Researcher: The target is the OTU domain-containing protein from Streblomastix strix.

Target sequence: MRNIQVQTQNSVPDEIEIMRQEVQLIGGTVRNNRGMGNCLFYAIADQLHRLGVTAATVRRDTCQYLLDHMQENIELFDETESIENYGKRMQQNGEYGDRRLFRAICNLYHVRIRIRMVNNVTFEQGDDHDPIIEIGYVSRIHYVSIRFD

Starting minibinder: MVDTSRELMELVYEVYKELSDSDPDADDDDDIQNIYDYVDERASDDISRDEIYYPVETIFYFLDGGPTLRLVR

The predicted pose of the binder on its target:
Amino acid sequence: MRNIQVQTQNSVPDEIEIMRQEVQLIGGTVRNNRGMGNCLFYAIADQLHRLGVTAATVRRDTCQYLLDHMQENIELFDETESIENYGKRMQQNGEYGDRRLFRAICNLYHVRIRIRMVNNVTFEQGDDHDPIIEIGYVSRIHYVSIRFD
Amino acid sequence: MVDTSRELMELVYEVYKELSDSDPDADDDDDIQNIYDYVDERASDDISRDEIYYPVETIFYFLDGGPTLRLVR
């Protein structure tokens, strides 16, 4: 008899709930989304609410900006995928956006992007004189928007 | 409030930066293993290796291959 249940031990924290608690303590609100592969672009669009942009618009315009300004970002790409192939692939709905888009987002929208992780560990990209938008990065794959009143 | 979990993640970041600056051509597999080893060596004796794995992987996957980001205090 070999029906021993193998327990897959993963003590992965529930980072979205940890972040909700941490952000609430400083007066903010986590705005989640069900975007899956669109999650980065939903988070950015939520921060750019006053511009009236959708996640689809953010994806399209960021990828076009990247393709139009490849020299600014060329060092982020190696032999595994060219910046041209990345930009074309990333235009497709559902493709997960990643950290290689941050500089393009900052330059296109003239924002400083602040990326919060659990335990209040926070990173920034962008010009110190640009206004801050804040997103959260949880579970090594998912992006959320963080708003302050 | 600074807690042990935040300090551990910041240590991981510091180790990542040190290794990236000293050998920018290093193999990615070697990089993360070296980060584990150096973080384990520098962390408090009462922090187990099991406690190190997730912070190391979280920081490494977030930073590696991307633009230079600055840590906000």

Modeller: All structures and binding effects here are computed predictions, not laboratory measurements.

Researcher: Take Y54F+R70D. Binder Tyr54 contacts target Val12, Pro13, Glu15 and Arg140, while binder Arg70 salt-bridges target Glu124 and Asp128. What happens to predicted affinity?

Modeller: It falls sharply, leaving no reliable pose. Asp70 would face acidic target residues, so repulsion is plausible, though Phe54 also lacks the hydroxyl for bonding to target Glu15.

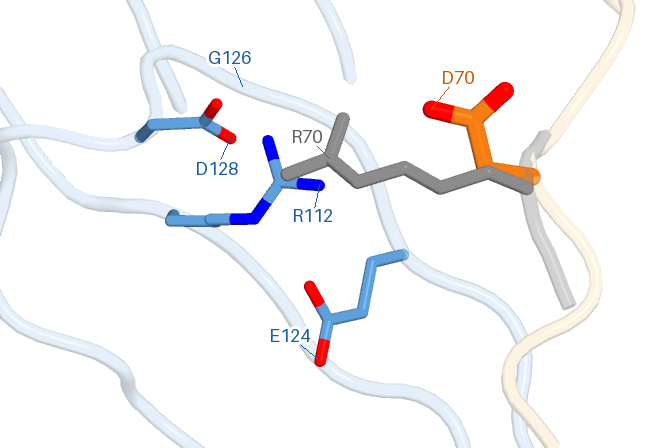
R70D near target Arg112, Glu124, Gly126 and Asp128, with the old side chain gray, the new orange and target residues blue. Throughout, dashed lines are the polar contacts of just the one model drawn; the text counts only contacts that most of the models share.

Researcher: Binder Arg6 touches target Asn119 and Asn120, Phe62 nestles among target Phe102, Ile115, Met117, Phe123 and Tyr137, and Asp64 hydrogen-bonds target Arg99. Is R6Q+F62E+D64N helpful or a liability?

Modeller: A severe predicted liability, without a trustworthy pose. Burying charged Glu62 in a hydrophobic pocket is the likeliest cause, though it isn't isolated.

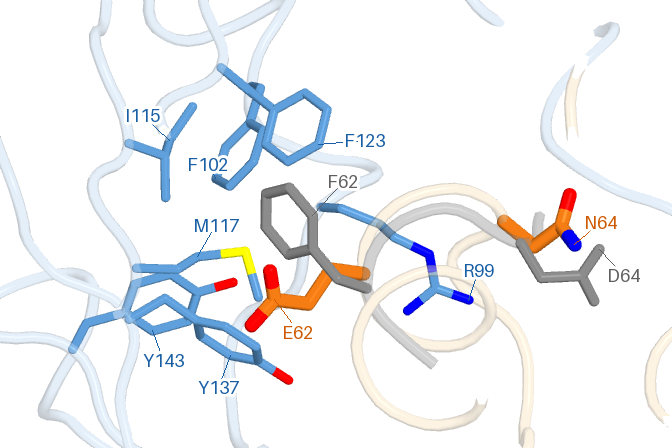
F62E and D64N laid onto the earlier pose, near target Arg99, Phe102 and Phe123.

Researcher: Binder Met9 rests against target Met117, Asn119 and Val121; Gly65 grazes target Leu76, Arg99 and Arg100. Does M9Y+G65Q hold on more tightly?

Modeller: Seemingly not; its modelled grip loosens greatly and its placement is uncertain. Tyrosine may be too bulky, or the loop may need glycine's flexibility.

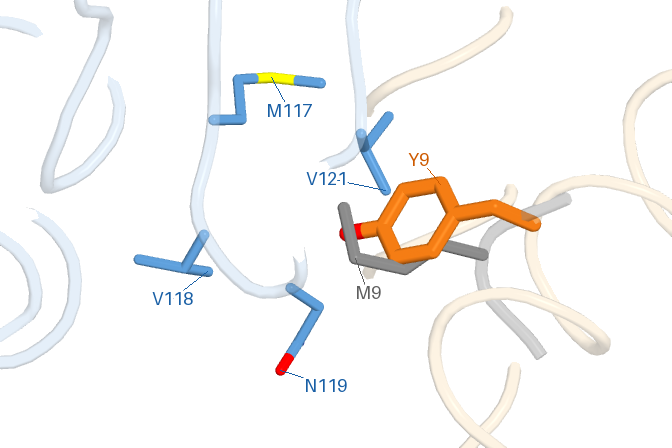
M9Y beside target Met117, Val118, Asn119 and Val121.

Researcher: Binder Gly66 skims target Leu76 and Arg99, and Pro67 leans on both. How does G66N+P67K stack up against the starting design?

Modeller: Ahead in predicted binding, so it becomes the running best. Asn66 packs against target Leu76 and hydrogen-bonds Gln125, while Lys67 makes no lasting contact. Binder Thr68 gains bonds to target Arg103 and Gln125. This polar network probably outweighs the backbone bonds lost to target Arg99.

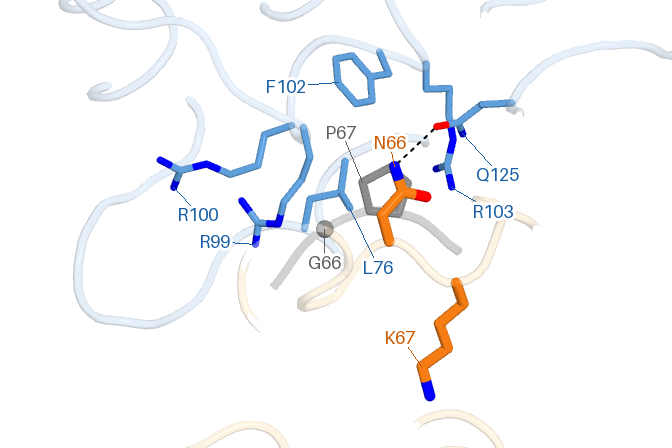
G66N and P67K near target Leu76, Arg99, Arg103 and Gln125.

Researcher: Binder Ser5 now brushes target Asn119, Phe62 fills its pocket, and Leu69 touches target Phe102. Is S5Q+F62I+L69M the better binder?

Modeller: No, predicted worse. Gln5 still only brushes the target, and Met69 reaches further, but Ile62 keeps only target Tyr137. The underfilled pocket is the likely cost.

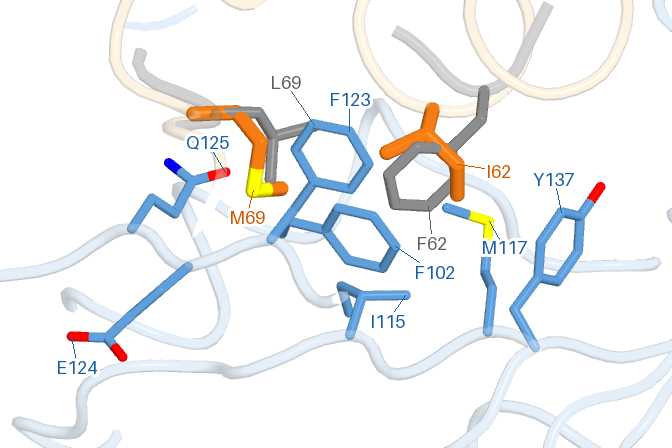
F62I and L69M near target Phe102, Phe123, Gln125 and Tyr137.

Researcher: Binder Asp64 has a backbone hydrogen bond and a salt bridge to target Arg99. Does D64N leave binding unchanged?

Modeller: Yes, about unchanged in the prediction, and it isn't kept. Asn64 retains the backbone bond, while binder Ser5 settles against target Asn119, perhaps offsetting the lost salt bridge.

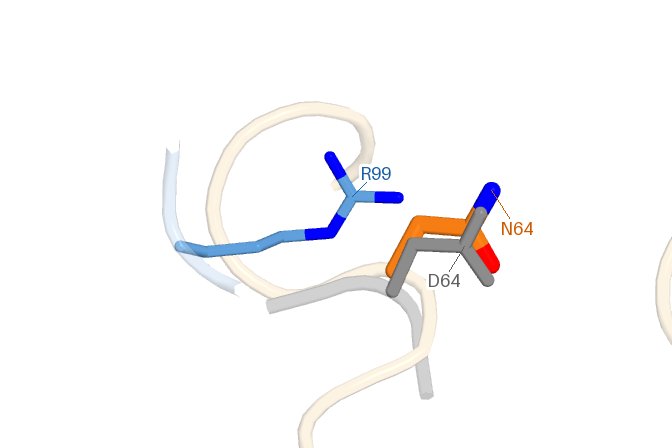
D64N beside target Arg99.

Researcher: Binder Arg6 hydrogen-bonds the backbone of target Asn120, and Leu69 touches target Phe102. How does R6K+L69M change predicted affinity?

Modeller: It rises, and both replacements carry forward. Lys6 makes only glancing contact, but Met69 lies across target Ile115, Phe123, Glu124 and Gln125, and binder Tyr61 gains bonds to target Arg99. Flexible methionine may suit this strand surface, although the pair shares the credit.

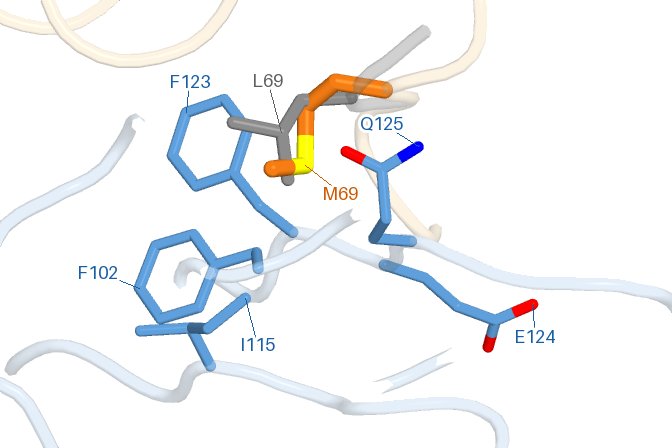
L69M near target Phe102, Ile115, Phe123, Glu124 and Gln125.

Researcher: Binder Pro55, in the third helix, has no stable target contact. Does P55A help or hurt?

Modeller: It improves predicted binding and is kept. Ala55 makes no stable contact either, though binder Met9 now reaches target Phe123. Alanine suits helices better than proline, so the benefit may be structural.

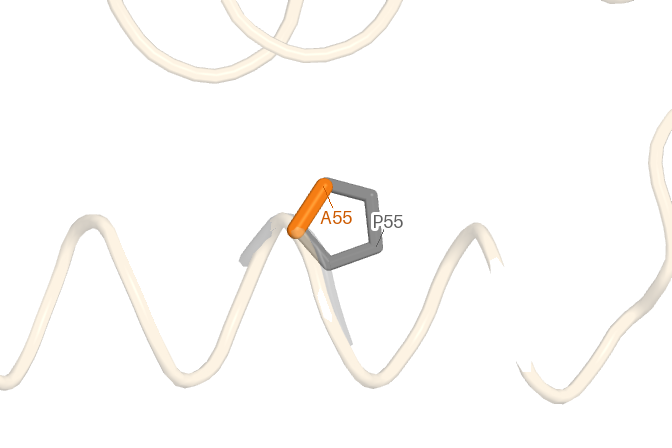
P55A, with no target residue close enough to draw.

Researcher: In this background, binder Asp64 still has its backbone bond and salt bridge to target Arg99. Does D64N grip more tightly here?

Modeller: Seemingly not; the predicted grip loosens. The salt bridge goes again, and binder Met9 and Thr58 leave target Phe123, despite gains elsewhere. The charge's value apparently depends on the surrounding design.

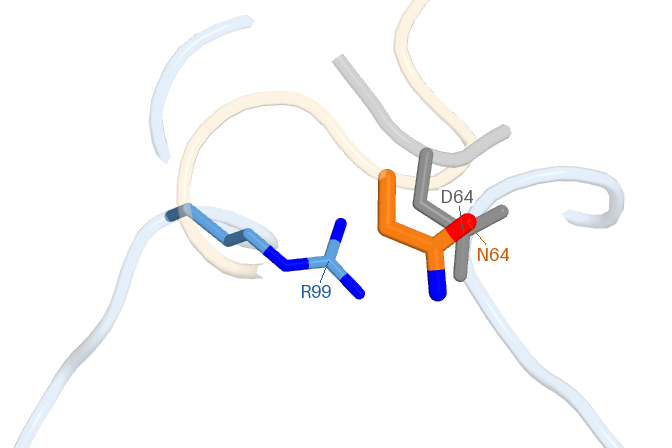
D64N next to target Arg99.

Researcher: Binder Phe62 still contacts target Phe102, Ile115, Met117, Phe123 and Tyr137. How does F62L compare with the running best?

Modeller: Behind it in modelled binding. Leu62 loses target Met117 but keeps the rest. Hydrophobicity alone seems insufficient; the broad, flat ring probably fills the pocket better.

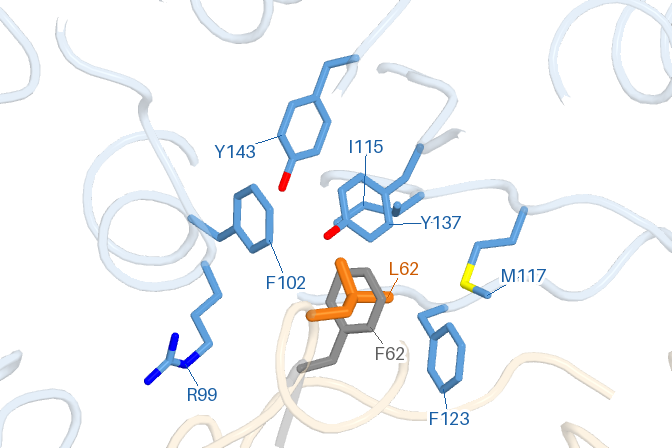
F62L among target Phe102, Ile115, Met117, Phe123 and Tyr137.

Researcher: Binder Tyr61 packs against target Arg99 and Tyr137 and hydrogen-bonds Arg99 and Tyr143. Is Y61E the better binder?

Modeller: No, predicted worse. Glu61 salt-bridges target Arg140 and hydrogen-bonds Tyr137, but the ring's packing disappears, and binder Phe62 loses target Phe102. The charge pair apparently can't replace that packing.

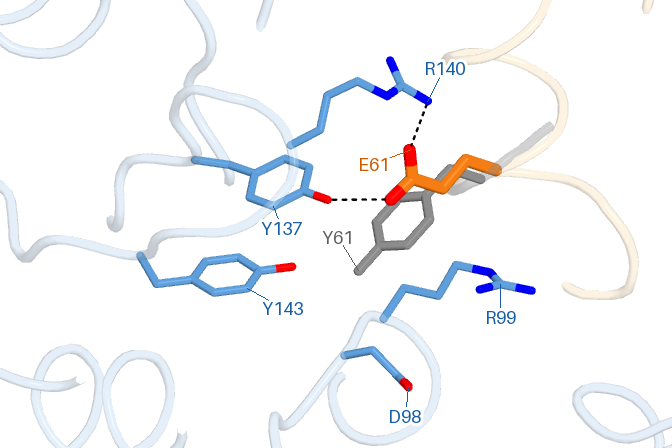
Y61E near target Arg99, Tyr137, Arg140 and Tyr143.

Researcher: Binder Tyr61 has those same contacts, and Leu63 rests on target Phe123. Does Y61E+L63T leave binding unchanged?

Modeller: No, predicted binding goes down. Thr63 still touches target Phe123, and Glu61 again pairs with target Arg140. Losing the tyrosine may be explanation enough.

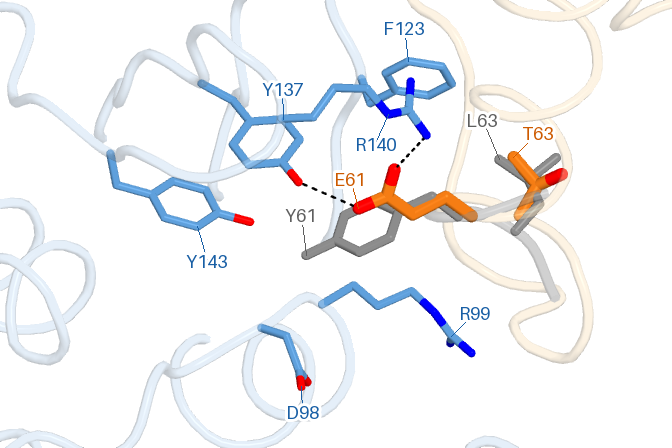
Y61E and L63T near target Arg99, Phe123, Tyr137 and Arg140.

Researcher: Binder Glu57 salt-bridges target Arg140, and Thr58 sits against target Met117 and Phe123. What does E57N+T58G do to predicted affinity?

Modeller: It falls steeply, and the binder shifts position. Both new residues scarcely reach the target. Lost charge pairing, lost packing and a helix loosened by glycine could all contribute.

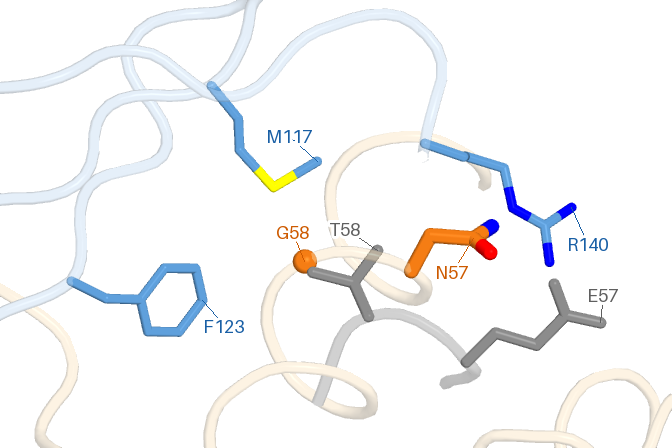
E57N and T58G near target Met117, Phe123 and Arg140.

Researcher: Binder Ser5 touches target Asn119, Ser20 has no stable contact, and Tyr54 lies against target Met117 and Arg140. Is S5I+S20K+Y54D a gain or a liability?

Modeller: A predicted gain, giving a new running best. Ile5 stays on target Asn119, and Lys20 remains unengaged. Asp54's backbone hydrogen-bonds target Arg140, as does binder Thr58. A small acidic residue may accommodate that arginine better, but no replacement is isolated.

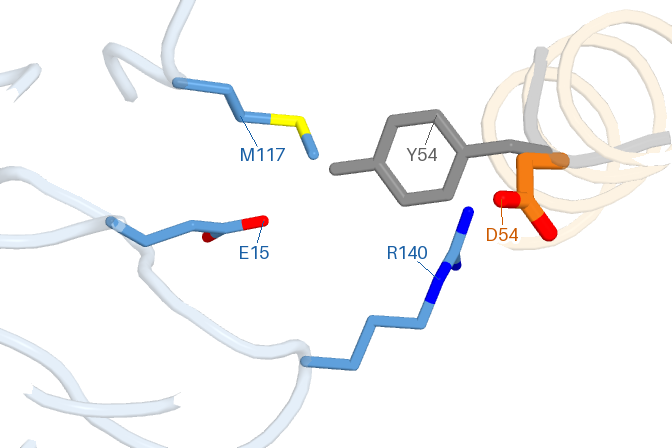
Y54D near target Glu15, Met117 and Arg140.

Researcher: Binder Phe62 occupies its usual pocket, and Thr68 hydrogen-bonds target Gln125. Does F62L+T68G hold on more tightly?

Modeller: Seemingly not; its computed grip weakens. Leu62 keeps only target Phe123, Gly68 loses the hydrogen bond, and the new bonds to target Arg140 vanish. Poorer pocket filling probably contributes again.

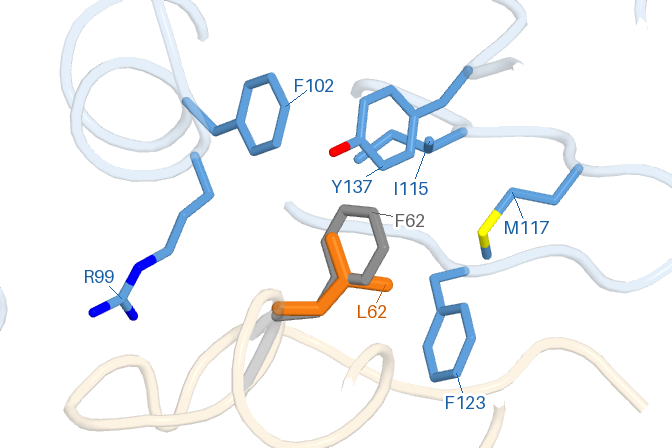
F62L near target Phe102, Ile115, Met117, Phe123 and Tyr137.

Researcher: Binder Tyr61 engages target Arg99 and Tyr137, Phe62 fills the pocket, and Asn66 contacts target Leu76, Arg103 and Gln125. Where does Y61G+F62Y+N66E stand against the running best?

Modeller: Far behind in predicted binding. Gly61 and Glu66 make no lasting contacts, while Tyr62 touches target Arg99, Met117 and Phe123 but misses Phe102, Ile115 and Tyr137. Disturbing several anchors together probably explains the large drop.

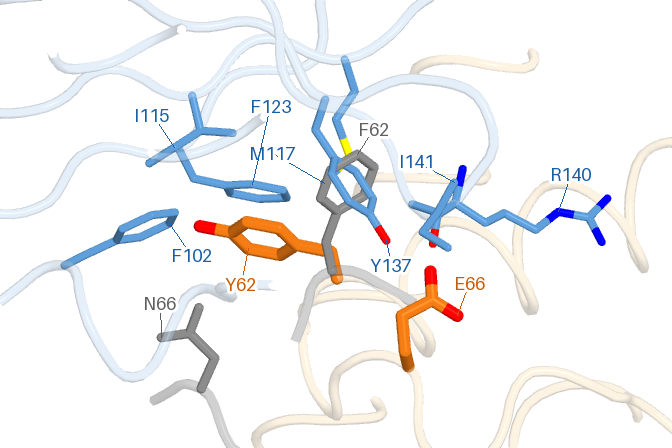
F62Y and N66E, with the old binder laid onto the new pose, and target Phe102, Phe123, Tyr137 and Arg140 drawn.

Researcher: Binder Thr58 touches target Met117 and Phe123 and hydrogen-bonds Arg140; Tyr61 and Phe62 sit as before. Is T58I+Y61E+F62L the better binder?

Modeller: No, predicted worse. Ile58 packs against target Met117 and Arg140 without the hydrogen bond, Glu61 pairs with target Arg140, and Leu62 keeps only target Met117 and Phe123. Removing either ring already hurt the prediction, so their loss is the likely cause.

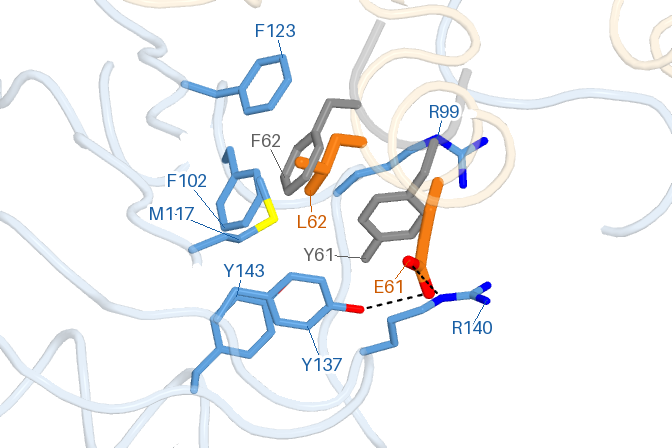
Y61E and F62L near target Arg99, Met117, Phe123, Tyr137 and Arg140.

Researcher: Which design is best overall?

Modeller: The one carrying S5I+R6K+S20K+Y54D+P55A+G66N+P67K+L69M. It has a confident modelled interface and is predicted to bind far better than the start.

Final sequence: MVDTIKELMELVYEVYKELKDSDPDADDDDDIQNIYDYVDERASDDISRDEIYDAVETIFYFLDGNKTMRLVR

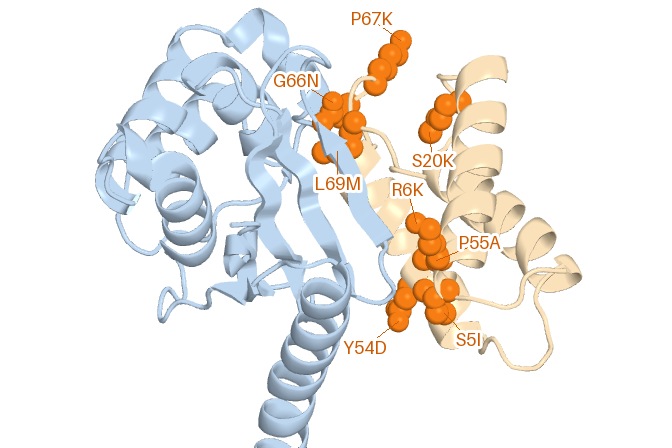
The final complex, with the target pale blue, the binder pale orange and side chains that differ from the start as orange spheres.

Researcher: What does this target want from a binder?

Modeller: The predictions favor a hydrophobic core, with binder Phe62 filling the pocket and Tyr61 against target Arg99 and Tyr137. Binder Met9, Thr58, Ile59, Leu63, Met69 and Leu71 surround target Phe123.

Around that core, they favor polar partners. Binder Asp54, Glu57 and Thr58 meet target Arg140, Asp64 meets target Arg99, and Asn66 and Thr68 hydrogen-bond target Gln125. Binder Arg70 complements target Glu124 and Asp128, and its backbone and Val72's pair with the target's strand.

They favor alanine over proline at binder position 55, and disfavor leucine at 62 and glutamate at 61. On evidence from combined replacements only, they also argue against charge at 62, an acid at 70, and glycine at 58 or 61.